# Substitutions in a minibinder against an archaeal phosphoesterase

The starting design was a helical minibinder of 63 residues, aimed at a phosphoesterase from a Thermoprotei archaeon, possibly one domain of that protein.

Target: MFCVKILEGAVGMIRVIAVGDFHVPWRAQSVPGRVLSFLAEFAPDLILCTGDLGCREVLDLLWKLAPVVCVRGEVDWLDLPSLERVEVLGVRFLLVHSVRDACLPRKDVDVILFGHTHVPYVRTTVVENKPVLLLNPGSATGAVPGSAPSLTVLSVEREVVEIELYEFLLESSARVLRRCYLKETSW

Starting design: MTSRELALAAVEASRNRDVERYFELRARLAAQSPEGYRHFKRAYREARRRGADFDLFYRLVLQ

Here is the predicted structure of the unmutated complex.
Amino acid sequence: MFCVKILEGAVGMIRVIAVGDFHVPWRAQSVPGRVLSFLAEFAPDLILCTGDLGCREVLDLLWKLAPVVCVRGEVDWLDLPSLERVEVLGVRFLLVHSVRDACLPRKDVDVILFGHTHVPYVRTTVVENKPVLLLNPGSATGAVPGSAPSLTVLSVEREVVEIELYEFLLESSARVLRRCYLKETSW
Amino acid sequence: MTSRELALAAVEASRNRDVERYFELRARLAAQSPEGYRHFKRAYREARRRGADFDLFYRLVLQ
Repeated sequence: MFCVKILEGAVGMIRVIAVGDFHVPWRAQSVPGRVLSFLAEFAPDLILCTGDLGCREVLDLLWKLAPVVCVRGEVDWLDLPSLERVEVLGVRFLLVHSVRDACLPRKDVDVILFGHTHVPYVRTTVVENKPVLLLNPGSATGAVPGSAPSLTVLSVEREVVEIELYEFLLESSARVLRRCYLKETSW
Repeated sequence: MTSRELALAAVEASRNRDVERYFELRARLAAQSPEGYRHFKRAYREARRRGADFDLFYRLVLQ
């Protein structure tokens, strides 16, 4: 089992951004400037990318902003894995492009991060008395069938994850579409 | 390794896109020197806000 582990719990919160479904250049000309400005100002510790970048240049751009773990989407020809497991302060993430590849139901992870639909989505499910979060950051470019560029901020602490779904409206700064919490109950 | 050496190695791992090594070195720095780790995180944030210039990142870590 391959796993990227971040074990810095003694020194506080790890800030994670989930993004995906860029579809550059074929369905979106470029990553919106307001999304890039948000990412640069936020300065996340880690970017988790659900794939469908469209080209290597998007991956290179993300690496300028933070360390990246990325899975391969349907339009990617990059040498990317189809699935990744990431552990952040004990919180276990499963990263896939499509939720169909997550092999549900399961309780061996805490967060299932996926893309494909371009629709921001968060729902807590319960498997054998264990909460499992299903999370889709939507399309970072607002590529159809998505509507507005979106991403997700995860603030990971020792025993809690705060999840904020952000939407980027054309004429305004980022807005929080949804906020929720996941308490970690096992490792 | 000294805290300074750990911080510089972490910048190099980031430049080389070695995510596992980057976070391993960050964790070692945090354990060895909480103050050095806080300085590293401040340098990281400033470098990213200024466009991810690794020369700047190295320079800020050394301050």

All structures and binding outcomes here were computed, and none was measured.

The binder sat mainly on its second and third helices. Its Val19 and Phe23 covered a nonpolar patch formed by the target's Val4, Ile6, Leu46, Trp63 and Pro67. Nearby, binder Arg26 formed salt bridges with target Glu8 and Asp45, and binder Arg17 with target Asp60. The third helix ran past target Ala43, Pro44 and Lys64 to Ala66. Each step was compared with the best design so far, the incumbent.

1. Glutamine in place of Ser14 gave a tighter predicted binder than the starting design. The serine had only grazed the target's Trp63. The longer glutamine hydrogen-bonded to that residue's backbone and lay against target Trp63, Ala66 and Pro67, so reach probably mattered. This became the incumbent.

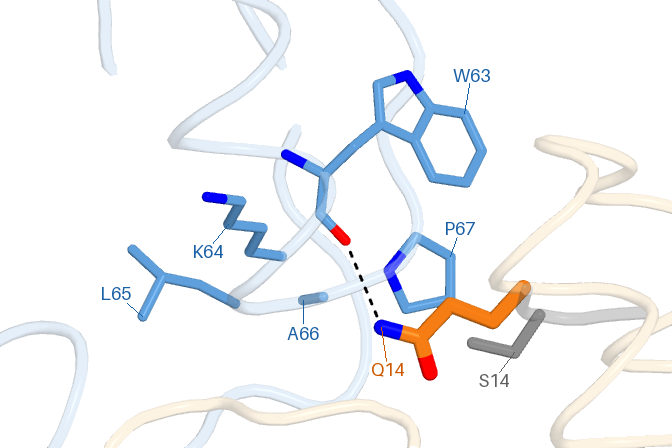
Glutamine in place of Ser14 beside target Trp63, Ala66 and Pro67, with the old side chain gray, the new one orange and target residues blue. Here and below, any dashes link polar atoms that lie close in one sampled model; the text counts only contacts that most of the models share.

2. The predicted effect of alanine in place of Phe23 was weaker binding. The ring had rested on the target's Ile6, Leu46 and Pro67, whereas the methyl group only brushed target residues 4 to 6, presumably leaving the nonpolar patch underfilled. Phenylalanine stayed.

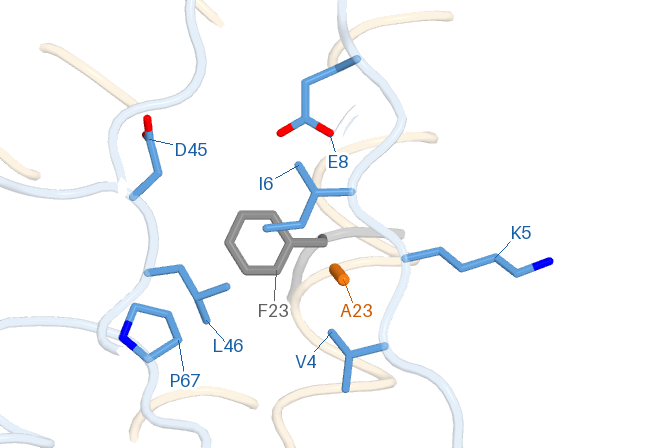
Alanine in place of Phe23, near target Ile6, Leu46 and Pro67.

3. On this prediction, lysines in place of both Arg26 and Ala52 would make binding much weaker. Lys26 lost the salt bridges to target Glu8 and Asp45. Lys52 gained a hydrogen bond to the backbone of target Trp63, while binder Gln14 lost its own, perhaps through competition. Neither substitution was kept.

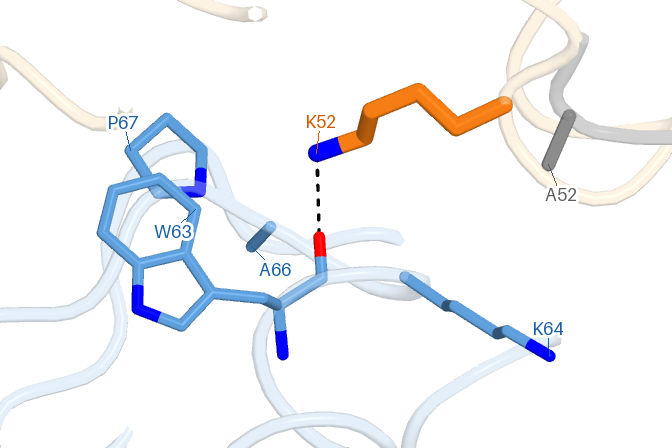
Lysine in place of Ala52 near target Trp63 and Lys64, with the old binder laid onto the new pose.

4. Leucine in place of Phe23, with glutamate in place of Ala30, sharply reduced predicted binding. The complex could not be modelled reliably, so the new contacts were unknown. Losing the ring may have hurt, as may putting a charge near the target's Ala10 and Val11. The incumbent stood.

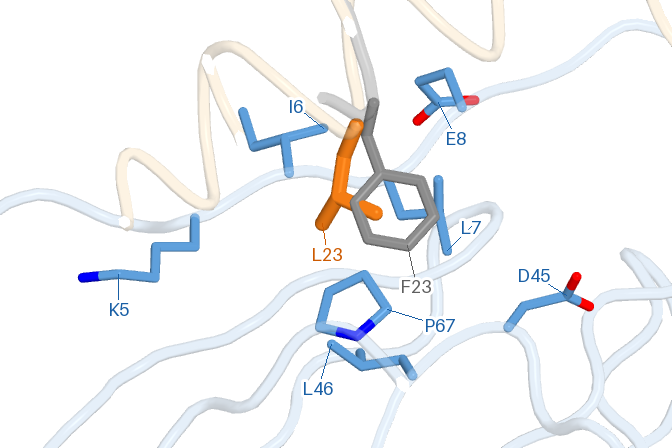
Leucine in place of Phe23, with target Ile6, Leu46 and Pro67.

5. Phenylalanine in place of Val19 and aspartate in place of Ala52 produced a far looser modelled binder. Phe19 reached target Leu46 but left Trp63, and Asp52 gave up the alanine's contact with target Lys64. Binder Gln14 also lost its hold on target Trp63 and Ala66. Either substitution could have disturbed that corner, and both were dropped.

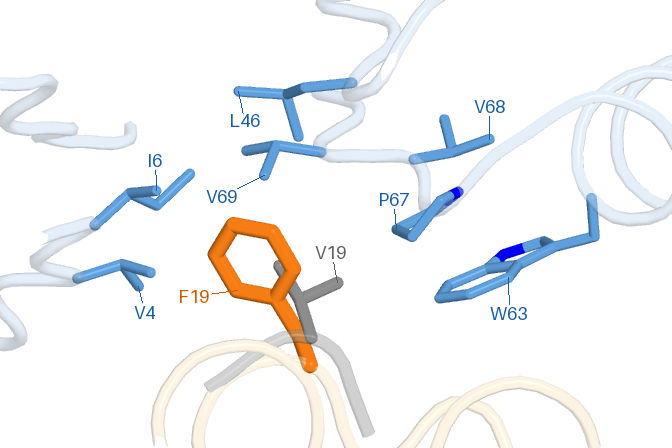
Phenylalanine in place of Val19, among target Val4, Leu46, Trp63 and Val69.

6. The expected effect of proline in place of Ser3, plus glutamine in place of Arg17, was stronger binding. Position 3 made no lasting target contact either way. Gln17 traded the salt bridge with target Asp60 for hydrogen bonds to both Arg56 and Asp60, and stayed against Trp63. A neutral amide may suit such mixed charges, though the proline could also have contributed. Both were carried forward.

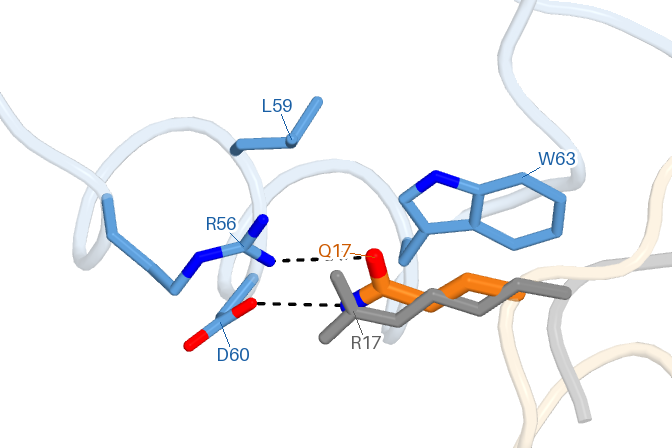
Glutamine in place of Arg17, beside target Arg56, Asp60 and Trp63.

7. As modelled, valine in place of Glu20 and phenylalanine in place of Arg48 would weaken binding greatly. Position 20 shifted from target Cys3 to Phe2. Phe48 leaned on target Lys64 and Leu65 without the arginine's hydrogen bonds to their backbone. Binder Gln14 and Gln17 lost their bonds to target Trp63 and Asp60 respectively, suggesting a wider disturbance. The pair was discarded.

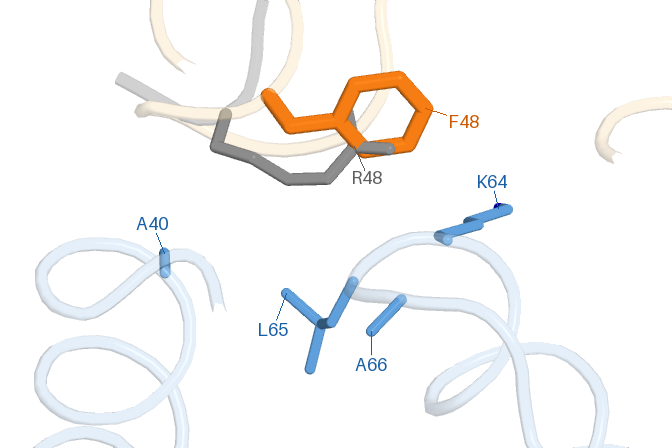
Phenylalanine in place of Arg48, near target Lys64 and Leu65.

8. Serine in place of Gln14, a return to the original residue, cut predicted binding steeply. The hydrogen bond to target Trp63 vanished along with the contacts to Ala66 and Pro67, and binder Gln17 lost its bond to target Asp60. Gln14 apparently steadied its neighbours too, and it remained.

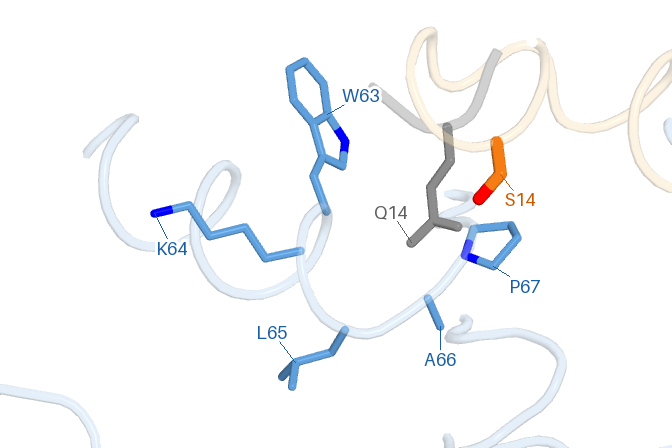
Serine in place of Gln14, near target Trp63, Ala66 and Pro67.

9. With phenylalanine in place of Tyr37 and valine in place of Phe54, the design was predicted to bind far more loosely. Phe37, lacking the hydroxyl, no longer met target Glu8, while Val54 still touched target Lys64. The salt bridge from binder Lys41 to target Asp45 also disappeared. The acidic patch may favor tyrosine, but shrinking Phe54 could have mattered too. Neither was adopted.

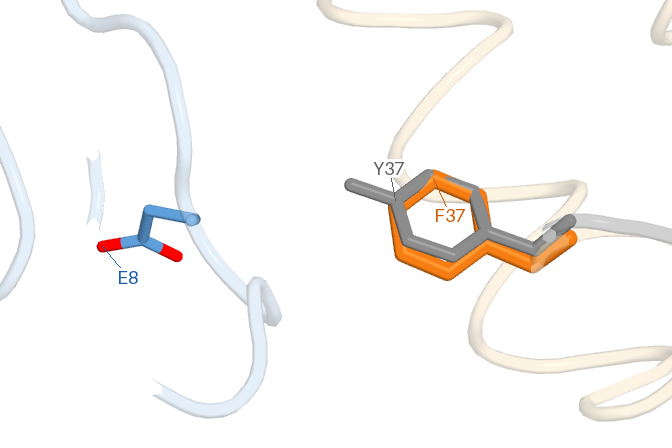
Phenylalanine in place of Tyr37, with target Glu8.

10. Tyrosine in place of Arg45 and lysine in place of Arg48 were predicted to leave binding neither stronger nor weaker. Tyr45 sat more fully against target Ala43. Lys48 kept the backbone hydrogen bond to target Lys64 and lost the one to Leu65. Small gains and losses may have cancelled, and the incumbent was retained.

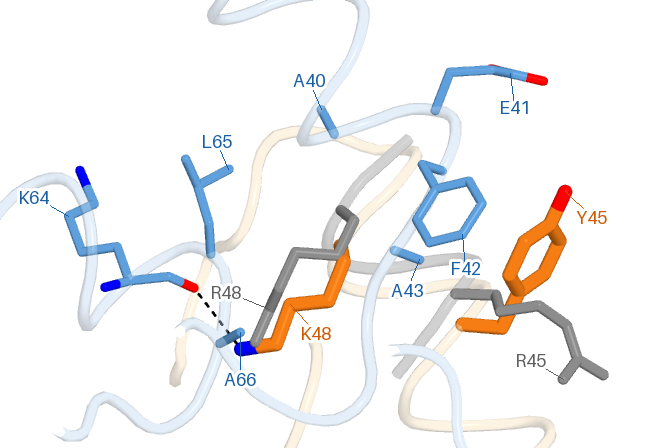
Tyrosine in place of Arg45 and lysine in place of Arg48, near target Ala43, Lys64 and Leu65.

11. By the prediction, isoleucine in place of Phe23 with leucine in place of Ala27 would make binding much weaker. No trustworthy pose emerged, so contacts could not explain it. A branched chain may fill the patch less well than a ring, or Leu27 may have been too bulky near target Glu8. Both were dropped.

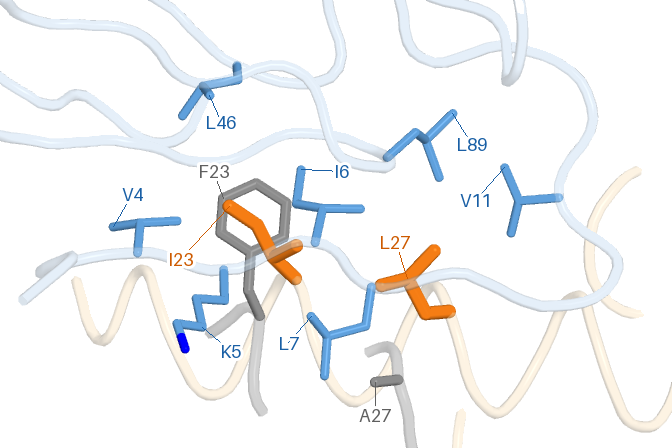
Isoleucine in place of Phe23 and leucine in place of Ala27, with target Val4, Ile6 and Leu46.

12. Lysine in place of Arg26, this time alone, greatly reduced computed binding. Arginine had bridged target Glu8 and Asp45, but lysine only skimmed Asp45, and binder Lys41 lost its salt bridge there too. Positive charge was evidently not enough: arginine's broad guanidinium group is probably better at engaging two carboxylates. Arg26 stayed.

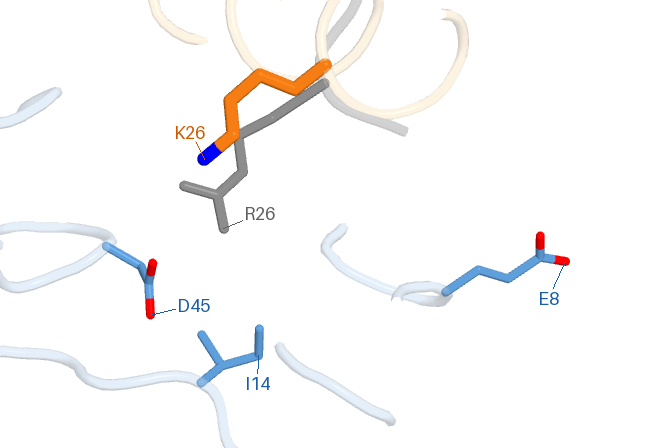
Lysine in place of Arg26, near target Glu8 and Asp45.

13. Arginine in place of Glu20, together with leucine in place of Arg48, yielded a tighter predicted binder. Arg20 kept the contact with target Cys3 and added hydrogen bonds to the backbone of Phe2 and Cys3, which a carboxylate cannot donate. Leu48 exchanged hydrogen bonds to target Lys64 and Leu65 for a nonpolar fit against Ala40, Ala43 and Leu65. Either could explain the gain, and the pair entered the incumbent.

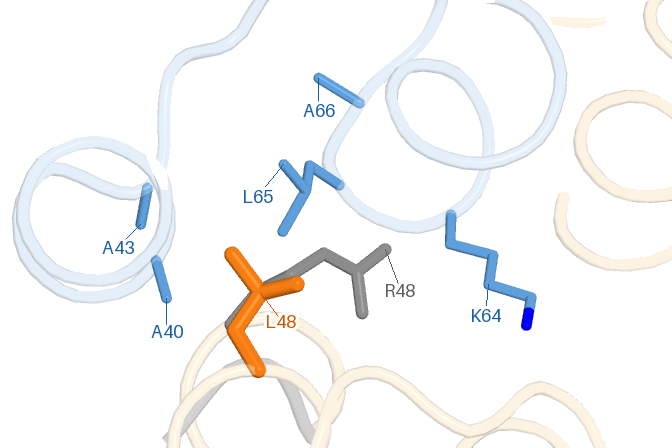
Leucine in place of Arg48, beside target Ala40, Ala43 and Leu65.

14. Phenylalanine in place of Tyr44 was expected to leave binding about level. Hydrogen bonds to the backbone of target Pro44 and Leu65 were lost, but the ring lay against Ala43 and Leu65, suggesting that the hydroxyl added little overall. Tyrosine was retained.

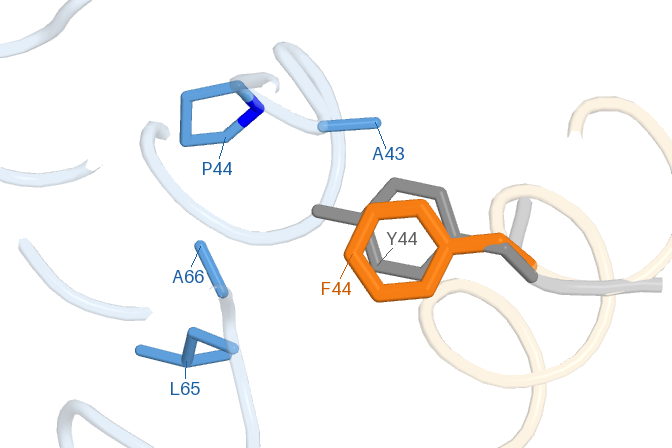
Phenylalanine in place of Tyr44, near target Ala43, Pro44 and Leu65.

15. On this prediction, proline in place of Ala52 would make binding no different. This loop residue still touched target Lys64 and now met Leu65 as well. The site seemed to accept either compact, uncharged residue, and alanine stayed.

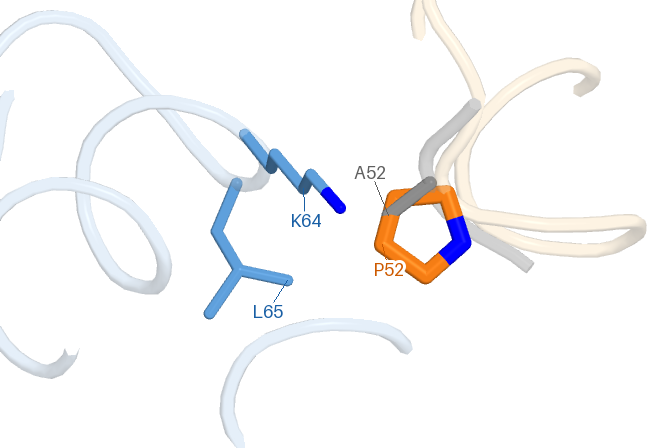
Proline in place of Ala52, beside target Lys64 and Leu65.

16. Asparagines in place of both Gln17 and Arg26 reduced predicted binding. The shorter Asn17 stayed against target Trp63 but bonded to the backbone of Val68 instead of Arg56 and Asp60. Asn26 lost both salt bridges, to target Glu8 and Asp45. Both sites plausibly needed more reach, and neither substitution was kept.

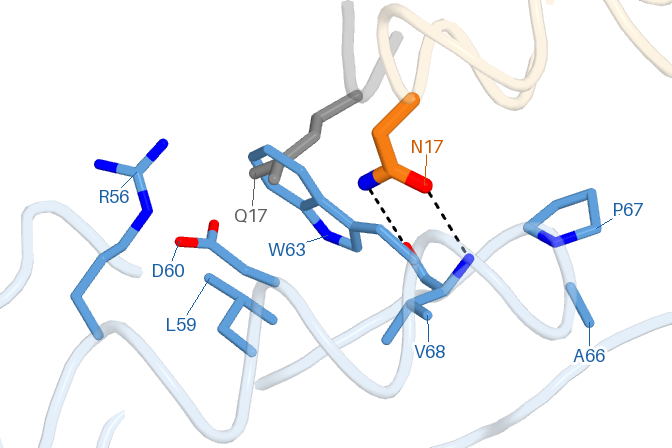
Asparagine in place of Gln17, with target Arg56, Asp60, Trp63 and Val68.

The best design was the incumbent from step 13, carrying Pro3, Gln14, Gln17, Arg20 and Leu48. It was predicted to bind far better than the start, with a confidently modelled interface.

Final design: MTPRELALAAVEAQRNQDVRRYFELRARLAAQSPEGYRHFKRAYREALRRGADFDLFYRLVLQ

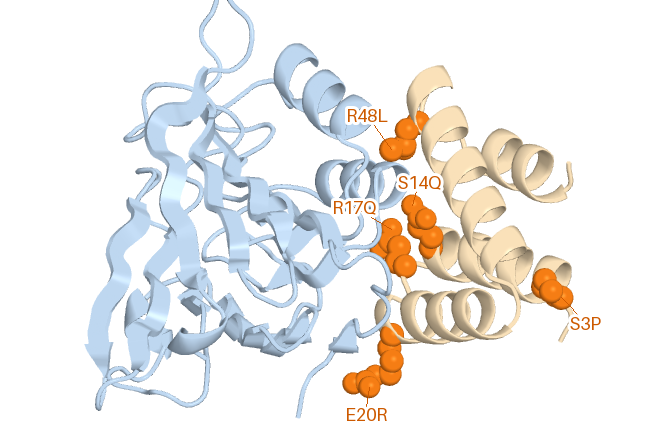
The final complex, with the target pale blue, the binder pale orange and side chains that differ from the start as orange spheres.

For this target, the predictions favored a nonpolar centre ringed by polar side chains long enough to reach their partners. Single substitutions gave the clearest support to three binder residues: Phe23 over target Val4, Ile6, Leu46 and Pro67; Arg26 between target Glu8 and Asp45; and Gln14 at the backbone of target Trp63.

Paired substitutions pointed, less firmly, to binder Gln17 at target Arg56 and Asp60, a compact Val19 beside target Trp63, Arg20 at the backbone of target Phe2 and Cys3, Tyr37 at target Glu8, and Leu48 against target Ala40, Ala43 and Leu65. Binder position 44 tolerated tyrosine or phenylalanine, and position 52 alanine or proline.

The predictions argued against shrinking the binder's Gln14 or Phe23, or replacing Arg26, even with lysine. A charge at position 52 or a ring at 19 or 48 also deserved caution, although each was tried only alongside another substitution.